# Mutating a minibinder against lysozyme from Massilia sp. REN29

Target lysozyme sequence: MLAHKGVCTKEELGRIVSVKMVDQEFERKIAKTEAIIHRNITVALHQAQFDELCSLAYNAGANGSSQTFRLVNRGDFNGAANNMSLMIKVRVVEKGKKKLVIAPGLIKRRAEESAPFRTEKSTTAVSE

Starting binder sequence: DSNEEHLREYRRMAKKNPEAYINSLLWWYDENGNDEIDLSEAPKSLRRLFKKWLKKNGEKVITRKNLYKIRKDYPVEHLVEAEYEGYEDDDQ

A model of the two together, with the target as the first chain:
Amino acid sequence: MLAHKGVCTKEELGRIVSVKMVDQEFERKIAKTEAIIHRNITVALHQAQFDELCSLAYNAGANGSSQTFRLVNRGDFNGAANNMSLMIKVRVVEKGKKKLVIAPGLIKRRAEESAPFRTEKSTTAVSE
Amino acid sequence: DSNEEHLREYRRMAKKNPEAYINSLLWWYDENGNDEIDLSEAPKSLRRLFKKWLKKNGEKVITRKNLYKIRKDYPVEHLVEAEYEGYEDDDQ
Repeated sequence: MLAHKGVCTKEELGRIVSVKMVDQEFERKIAKTEAIIHRNITVALHQAQFDELCSLAYNAGANGSSQTFRLVNRGDFNGAANNMSLMIKVRVVEKGKKKLVIAPGLIKRRAEESAPFRTEKSTTAVSE
Repeated sequence: DSNEEHLREYRRMAKKNPEAYINSLLWWYDENGNDEIDLSEAPKSLRRLFKKWLKKNGEKVITRKNLYKIRKDYPVEHLVEAEYEGYEDDDQ
């Protein structure tokens, strides 16, 4: 959208990766996100599931991820994947009015984040 | 790749996944996190649909429980359409 004006690139939006001089802030936010998963997830996860749930929570926050967490805790991994897949809208302001639009970058990000949950029905788990 | 294609796919997923769709509505319109829709945050067309439903059913608040009933009472296509056609600039 405004790529050359200092807005996030697709990679930065999708990977939580930024310039080197903000590495300490990135590490702090990752640690906070890992703590969120630890506090909220009560079931065992494969490493890929844990990593992608952290990616979701980093992007959507603890509150925005809470229903996905509930679905994961119920063992409803396909339901969690479907829940994530609908988290693809962003709010924009056009002519002073709030609008929701579908963000194509979030479609790709949510597909990546949900994939480990779509292929696992019962699993050998990795701890968080 | 058009926004219309993405909206059509969103509508399809919402129809197949009632809990996920209700969660998406609360995520966007539940400002204070109490599992209730803040009508002032809803687009105009969606707000009107919710207000009509409340009046018809004798209810005062759009709760998570009521959203399951609303989803059964209205085709999901109408709810999604009201969500996206409710912007004032698109009223005509």

All structures and effects described here come from computation, not from experiment.

## M13W

M13W is predicted to make the binder far less sticky than the starting design, our first reference. In the binder's first helix, M13 rests against target S85 and L86. The mutant has no reliable pose, so tryptophan being too bulky here is only an inference.

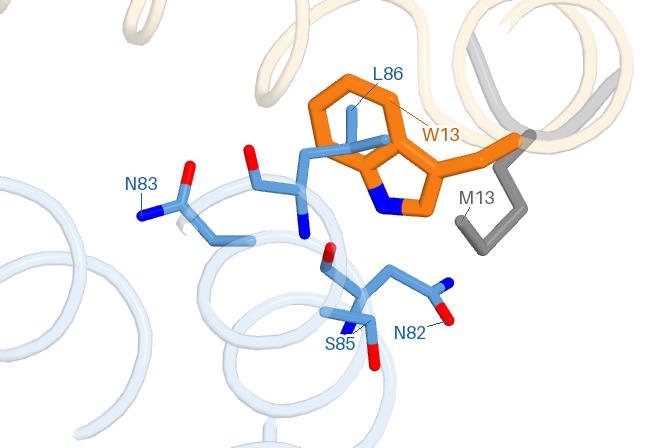
M13W overlaid on the reference pose near target S85 and L86, with the old side chain gray, the new one orange and target residues blue. Dashes in these pictures mark polar contacts in a single prediction; a bond that most other predictions lack is treated as absent in the text.

## A14L/R64N/Y87W/D89W

With A14L/R64N/Y87W/D89W in place, predicted binding falls sharply. Of the four original residues, Y87 does the most, lying against target K99 and L100 and hydrogen-bonding to the L100 backbone. The mutant cannot be placed with confidence, and no single mutation can be blamed.

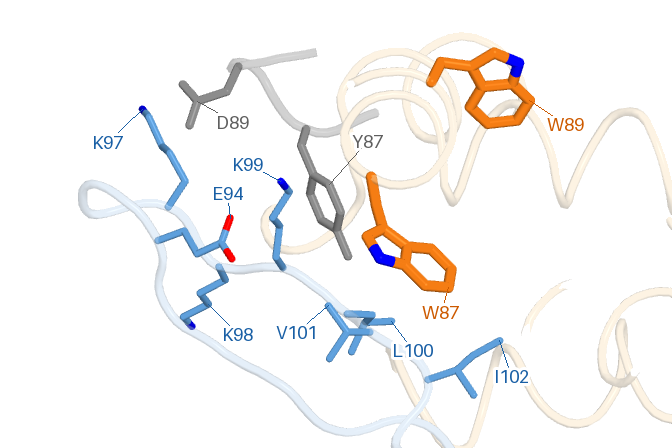
Y87W/D89W overlaid on the reference pose near target K97, K99 and L100.

## E83Q

The modelled interface of E83Q is much worse than that of the reference. E83, in the binder's fifth helix, forms a salt bridge with target K89, whereas glutamine only grazes K89 and L100. Glutamine is similar in size but neutral, which suggests that the charge matters.

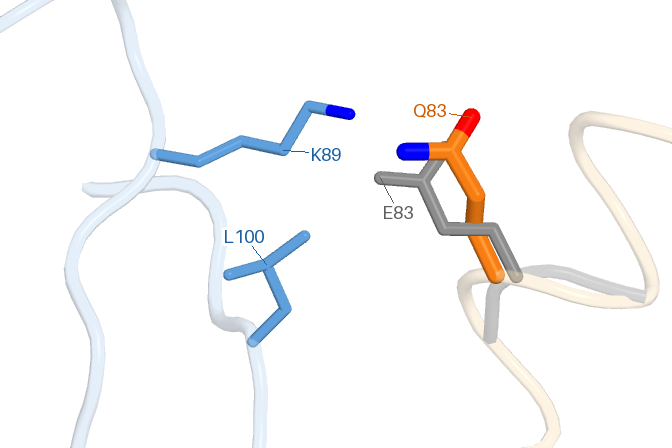
E83Q beside target K89 and L100.

## A20G/E83V/Y87D/D90T

The A20G/E83V/Y87D/D90T mutations are predicted to compromise affinity severely, and no dependable pose emerges. They remove the methyl group that sits against target N83 and L86, the charge paired with target K89, and the ring beside target L100. Any of these losses could contribute.

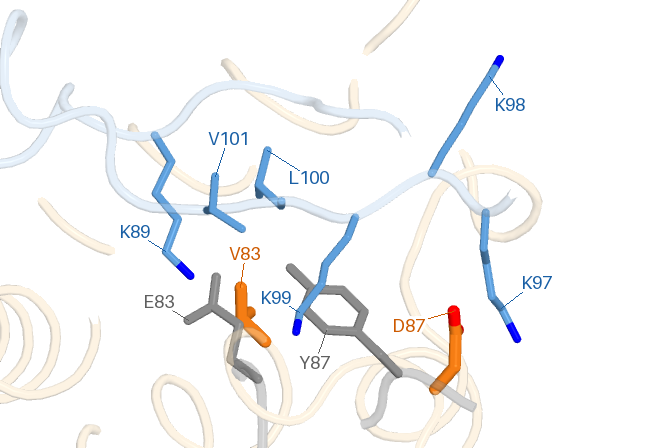
Y87D and E83V near target K89, K99 and L100.

## L7Q/N17F/Y21K/R64I

L7Q/N17F/Y21K/R64I renders the binder less sticky in the prediction. Q7 largely loses leucine's contact with target I102, and F17 still touches target N82 but cannot keep asparagine's hydrogen bond. I64 removes a positive charge near target R70, but any benefit appears to be outweighed.

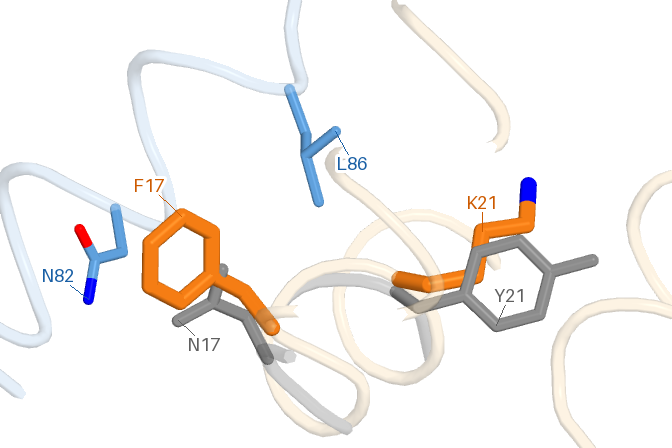
N17F and Y21K beside target N82 and L86.

## E83K

With E83K in place, computed binding drops steeply, leaving no trustworthy pose. Lysine puts a positive charge where glutamate paired with target K89, plausibly turning attraction into repulsion.

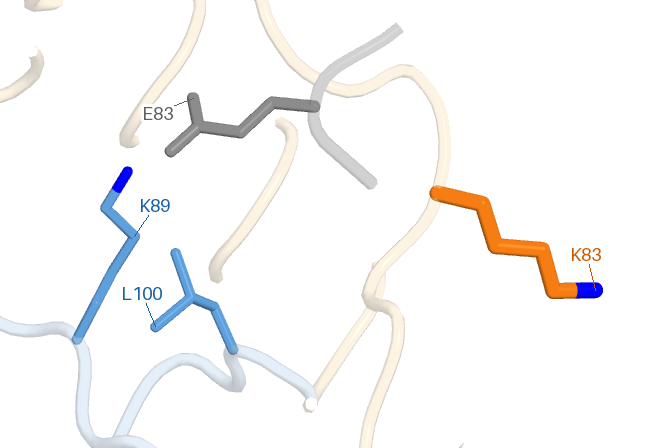
E83K overlaid on the reference pose near target K89 and L100.

## E83D

E83D gives a poorer predicted interface than the reference. Aspartate keeps the salt bridge to target K89, but binder Y10 loses its hydrogen bond to that lysine and binder W28 stops packing against target R91. The milder penalty than with glutamine or lysine suggests that charge matters most, with glutamate's longer reach also helping.

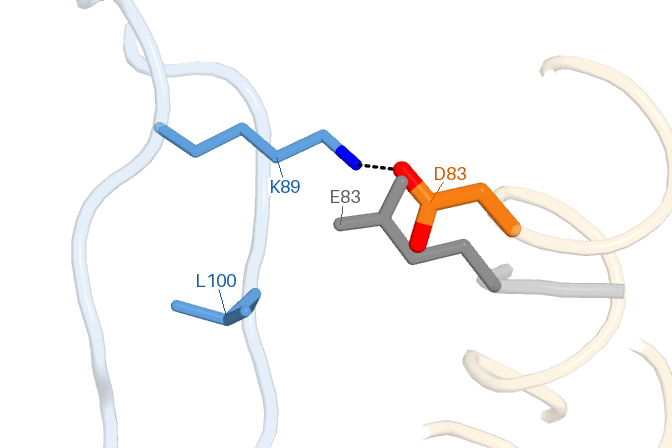
E83D beside target K89 and L100.

## N23R/E83R/Y87D/E88L

The N23R/E83R/Y87D/E88L mutations are expected to weaken affinity greatly, and the pose is unresolved. The mutant replaces the asparagine that hydrogen-bonds to target N83, reverses the charge facing target K89 and removes the Y87 ring. The charge reversal alone might suffice, judging by E83K.

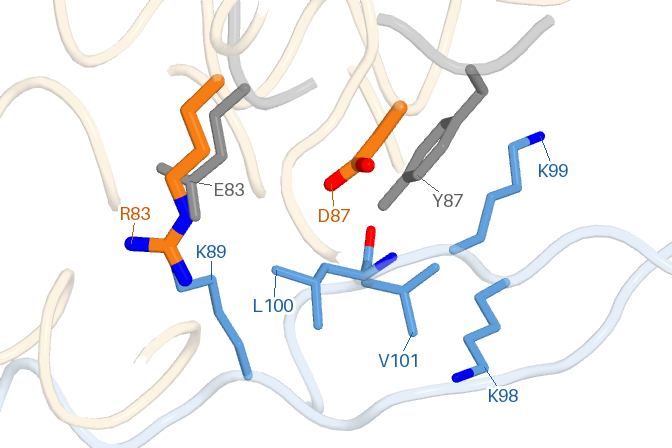
Y87D and E83R overlaid on the reference pose near target K89, K99 and L100.

## L7M

L7M leaves the binder about as sticky as before in the model. Methionine lies against target I102 just as leucine does, so either nonpolar side chain seems to serve. The reference keeps L7.

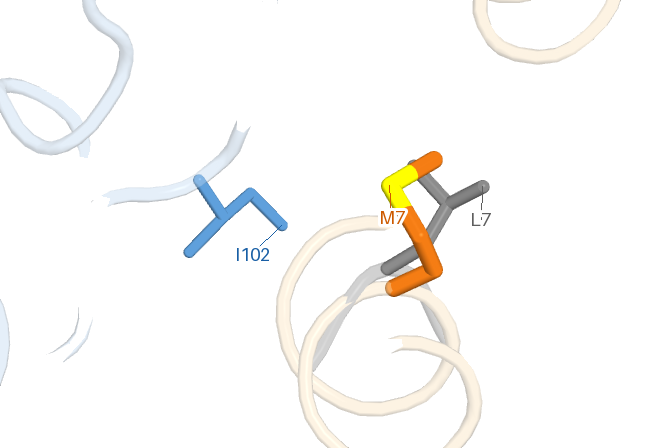
L7M beside target I102.

## Y87L

With Y87L in place, predicted binding falls. Leucine still touches target L100 but loses the hydrogen bond to its backbone and the packing against target K99. Binder Y29 also loses its packing on L100. This loop position seems to need more than a nonpolar side chain.

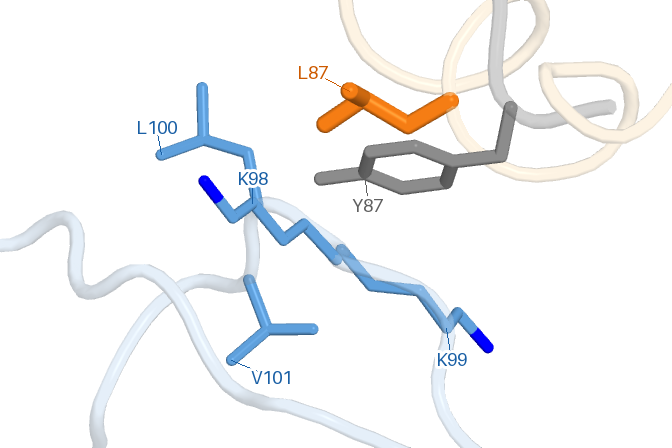
Y87L beside target K99 and L100.

## Y21F

The computed interface of Y21F is better than that of the reference. Both rings, in the binder's second helix, only brush target L86, and binder E41 loses a salt bridge to target K98, so the contacts do not explain the gain. Y21F becomes the reference.

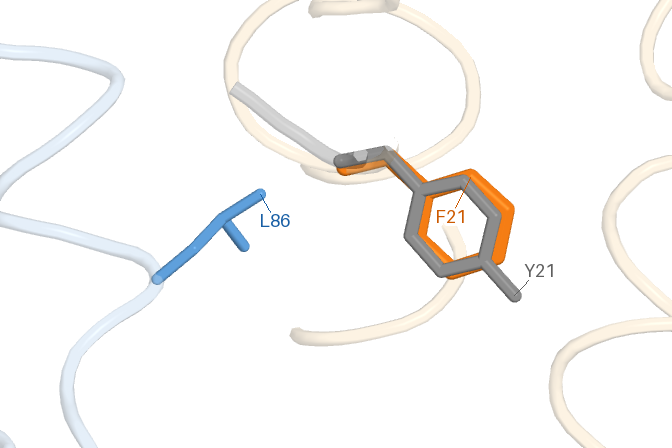
Y21F beside target L86.

## L7F/F21Y/N23F/S24Y

The L7F/F21Y/N23F/S24Y mutations are predicted to cost a great deal of affinity. Besides undoing Y21F, they put large rings in place of N23 and S24, which hydrogen-bond to target N83 and K89 respectively. Crowding is plausible, but there is no reliable pose to confirm it.

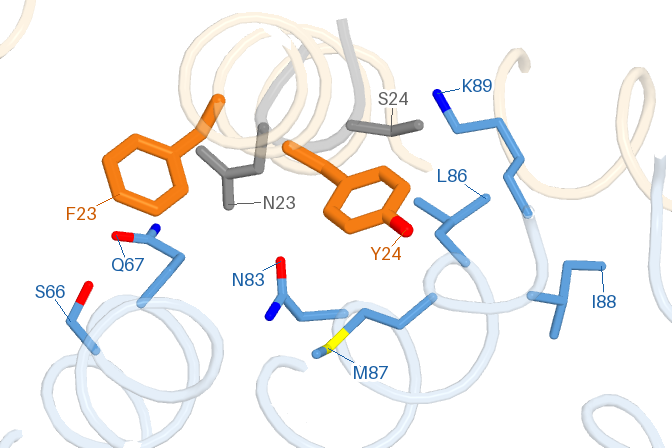
N23F/S24Y near target Q67, N83, L86 and K89.

## S24A

S24A is modelled as making the binder less sticky. Alanine lacks the hydroxyl that hydrogen-bonds to target K89 and only skims target L86, while binder Y10 slips off target I102. A small polar side chain appears to suit this spot.

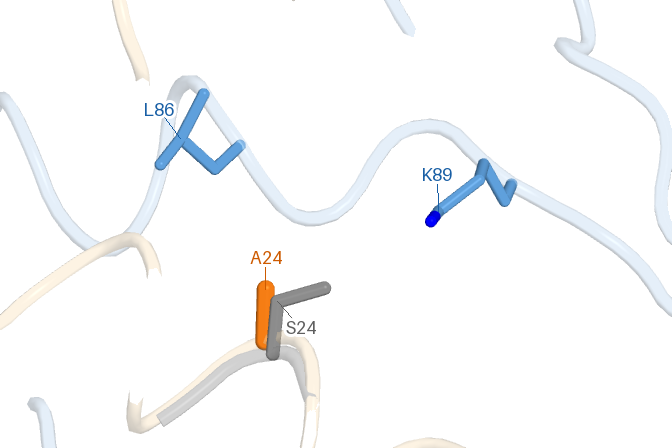
S24A beside target L86 and K89.

## I62V

With I62V in place, predicted binding stays roughly level. Neither side chain makes lasting contact with the target from this loop, and binder W27 merely trades target G64 for M87. The reference keeps I62.

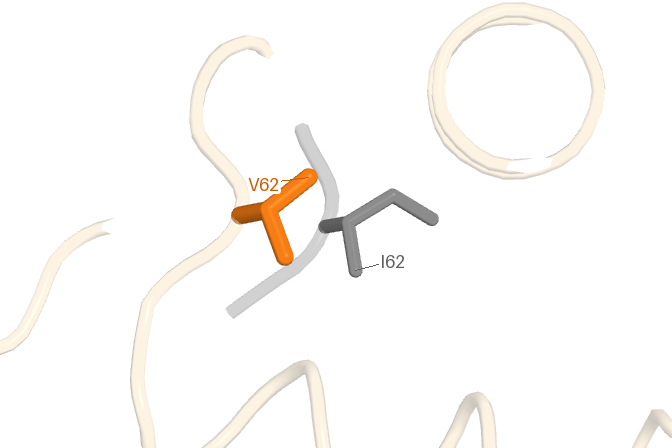
I62V, with no target residue close enough to draw.

## G86S

G86S has a worse modelled interface than the reference. Neither residue steadily touches the target, and binder W27 and W28 actually gain contacts, so the contacts offer no explanation. Glycine may allow a loop shape that serine disfavors.

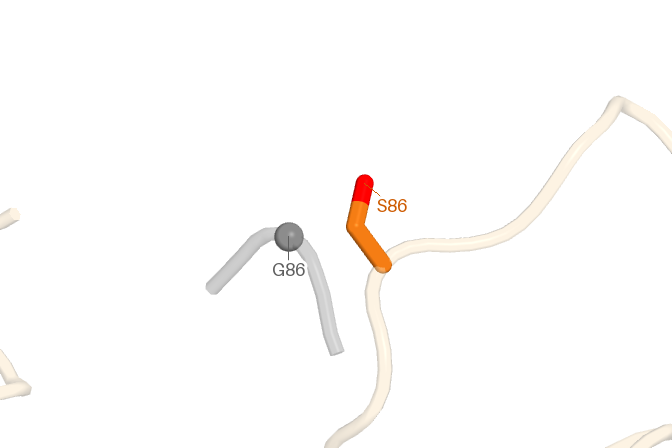
G86S, with no target residue within drawing range.

## N23T

The N23T mutation is predicted to reduce affinity drastically. Threonine sits against target Q67 and N83 but lacks asparagine's hydrogen bond to N83, and binder S24 loses its bond to target K89. New contacts elsewhere do not compensate, suggesting that the amide's reach and hydrogen bonding are important.

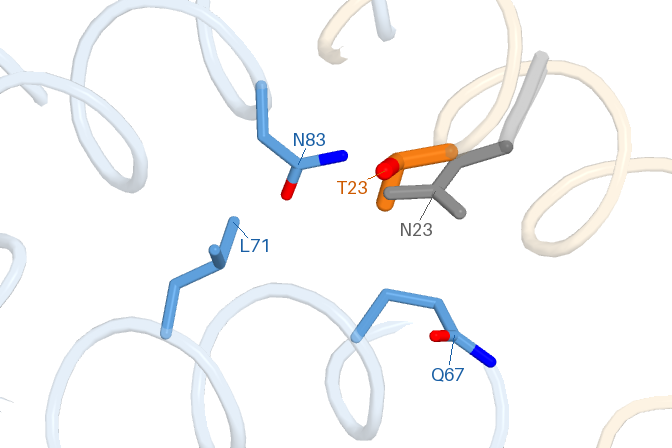
N23T among target Q67, L71 and N83.

## Y29I

Y29I renders the binder stickier in the prediction. In the reference, Y29 only grazes target L100, and isoleucine is similarly distant from target R91. Any gain is probably indirect: binder S24 switches its hydrogen bond from target K89 to the L86 backbone, and binder W27 reaches target A60, though other contacts are lost. Y29I joins Y21F in the reference.

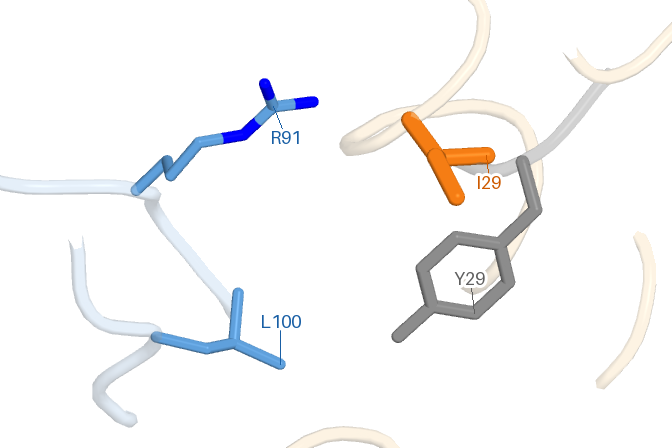
Y29I near target R91 and L100.

## M13L/W28M/I29Y/Y84Q

With M13L/W28M/I29Y/Y84Q in place, predicted binding rises. L13 keeps the contact with target L86. M28 preserves tryptophan's packing against target K89 and R91 and its backbone hydrogen bond to R91.

Both M28 and Q84 largely give up target L100, which the restored Y29 and binder P43 now cover. Removing two large rings may let this region repack, but no mutation can be credited alone. This mutant becomes the reference.

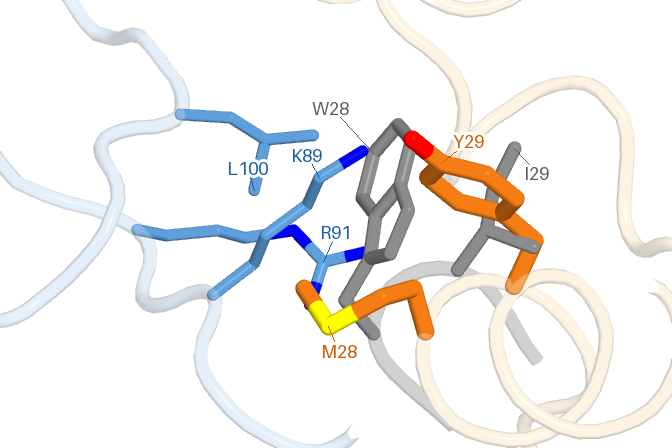
W28M/I29Y beside target K89, R91 and L100.

## A20I

The predicted interface of A20I is far worse than that of the reference. Isoleucine adds target G79 and N82 to alanine's contacts with N83 and L86, but binder N17 loses its hold on N82 and binder D90 its salt bridge to target K97. The larger side chain probably wedges a close-fitting surface apart.

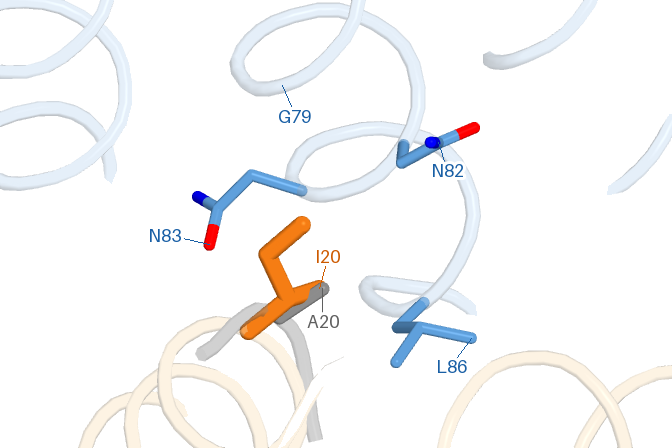
A20I among target G79, N82, N83 and L86.

## The best design

The best design carries M13L/Y21F/W28M/Y84Q, with position 29 back to tyrosine. Its interface is modelled with confidence, and it is predicted to bind far better than the starting design.

Final binder sequence: DSNEEHLREYRRLAKKNPEAFINSLLWMYDENGNDEIDLSEAPKSLRRLFKKWLKKNGEKVITRKNLYKIRKDYPVEHLVEAEQEGYEDDDQ

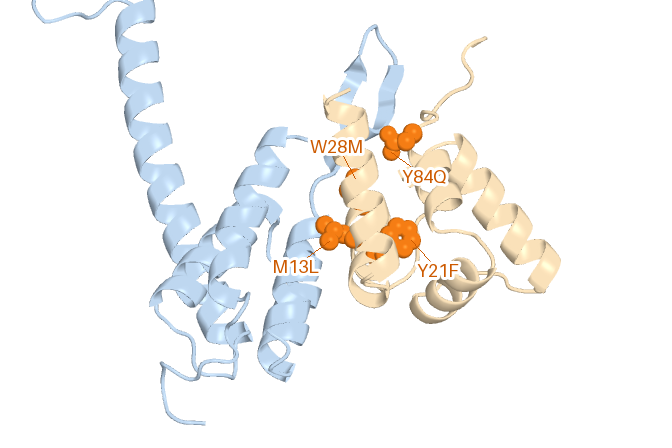
The final complex, with the target pale blue, the binder pale orange and side chains that differ from the start as orange spheres.

## What this target wants from a binder

The predictions most clearly favor two polar partners: glutamate at binder position 83 for target K89, and asparagine at 23 for target N83. They also favor tyrosine at 87, against the target's K98 and K99, and serine at 24. Binder N17, E19, E41 and D90 add polar contacts with target N82, R74, R91 and K97 respectively, though none was mutated alone.

Around target L86, the models favor modest nonpolar side chains, with alanine at binder position 20 and leucine or methionine at 13. Leucine or methionine at 7 suits target I102. Binder H6, Y10 and W27 supply further packing, and the backbone at 28 bonds to target R91 with either tryptophan or methionine. Phenylalanine is favored over tyrosine at 21, while the preference at 29 may depend on its neighbors.

The predictions argue against neutralizing, reversing or shortening binder E83, adding bulk at 13 or 20, and replacing N23, G86 or Y87. Extra contacts are no guarantee of better predicted binding when they displace existing hydrogen bonds and salt bridges.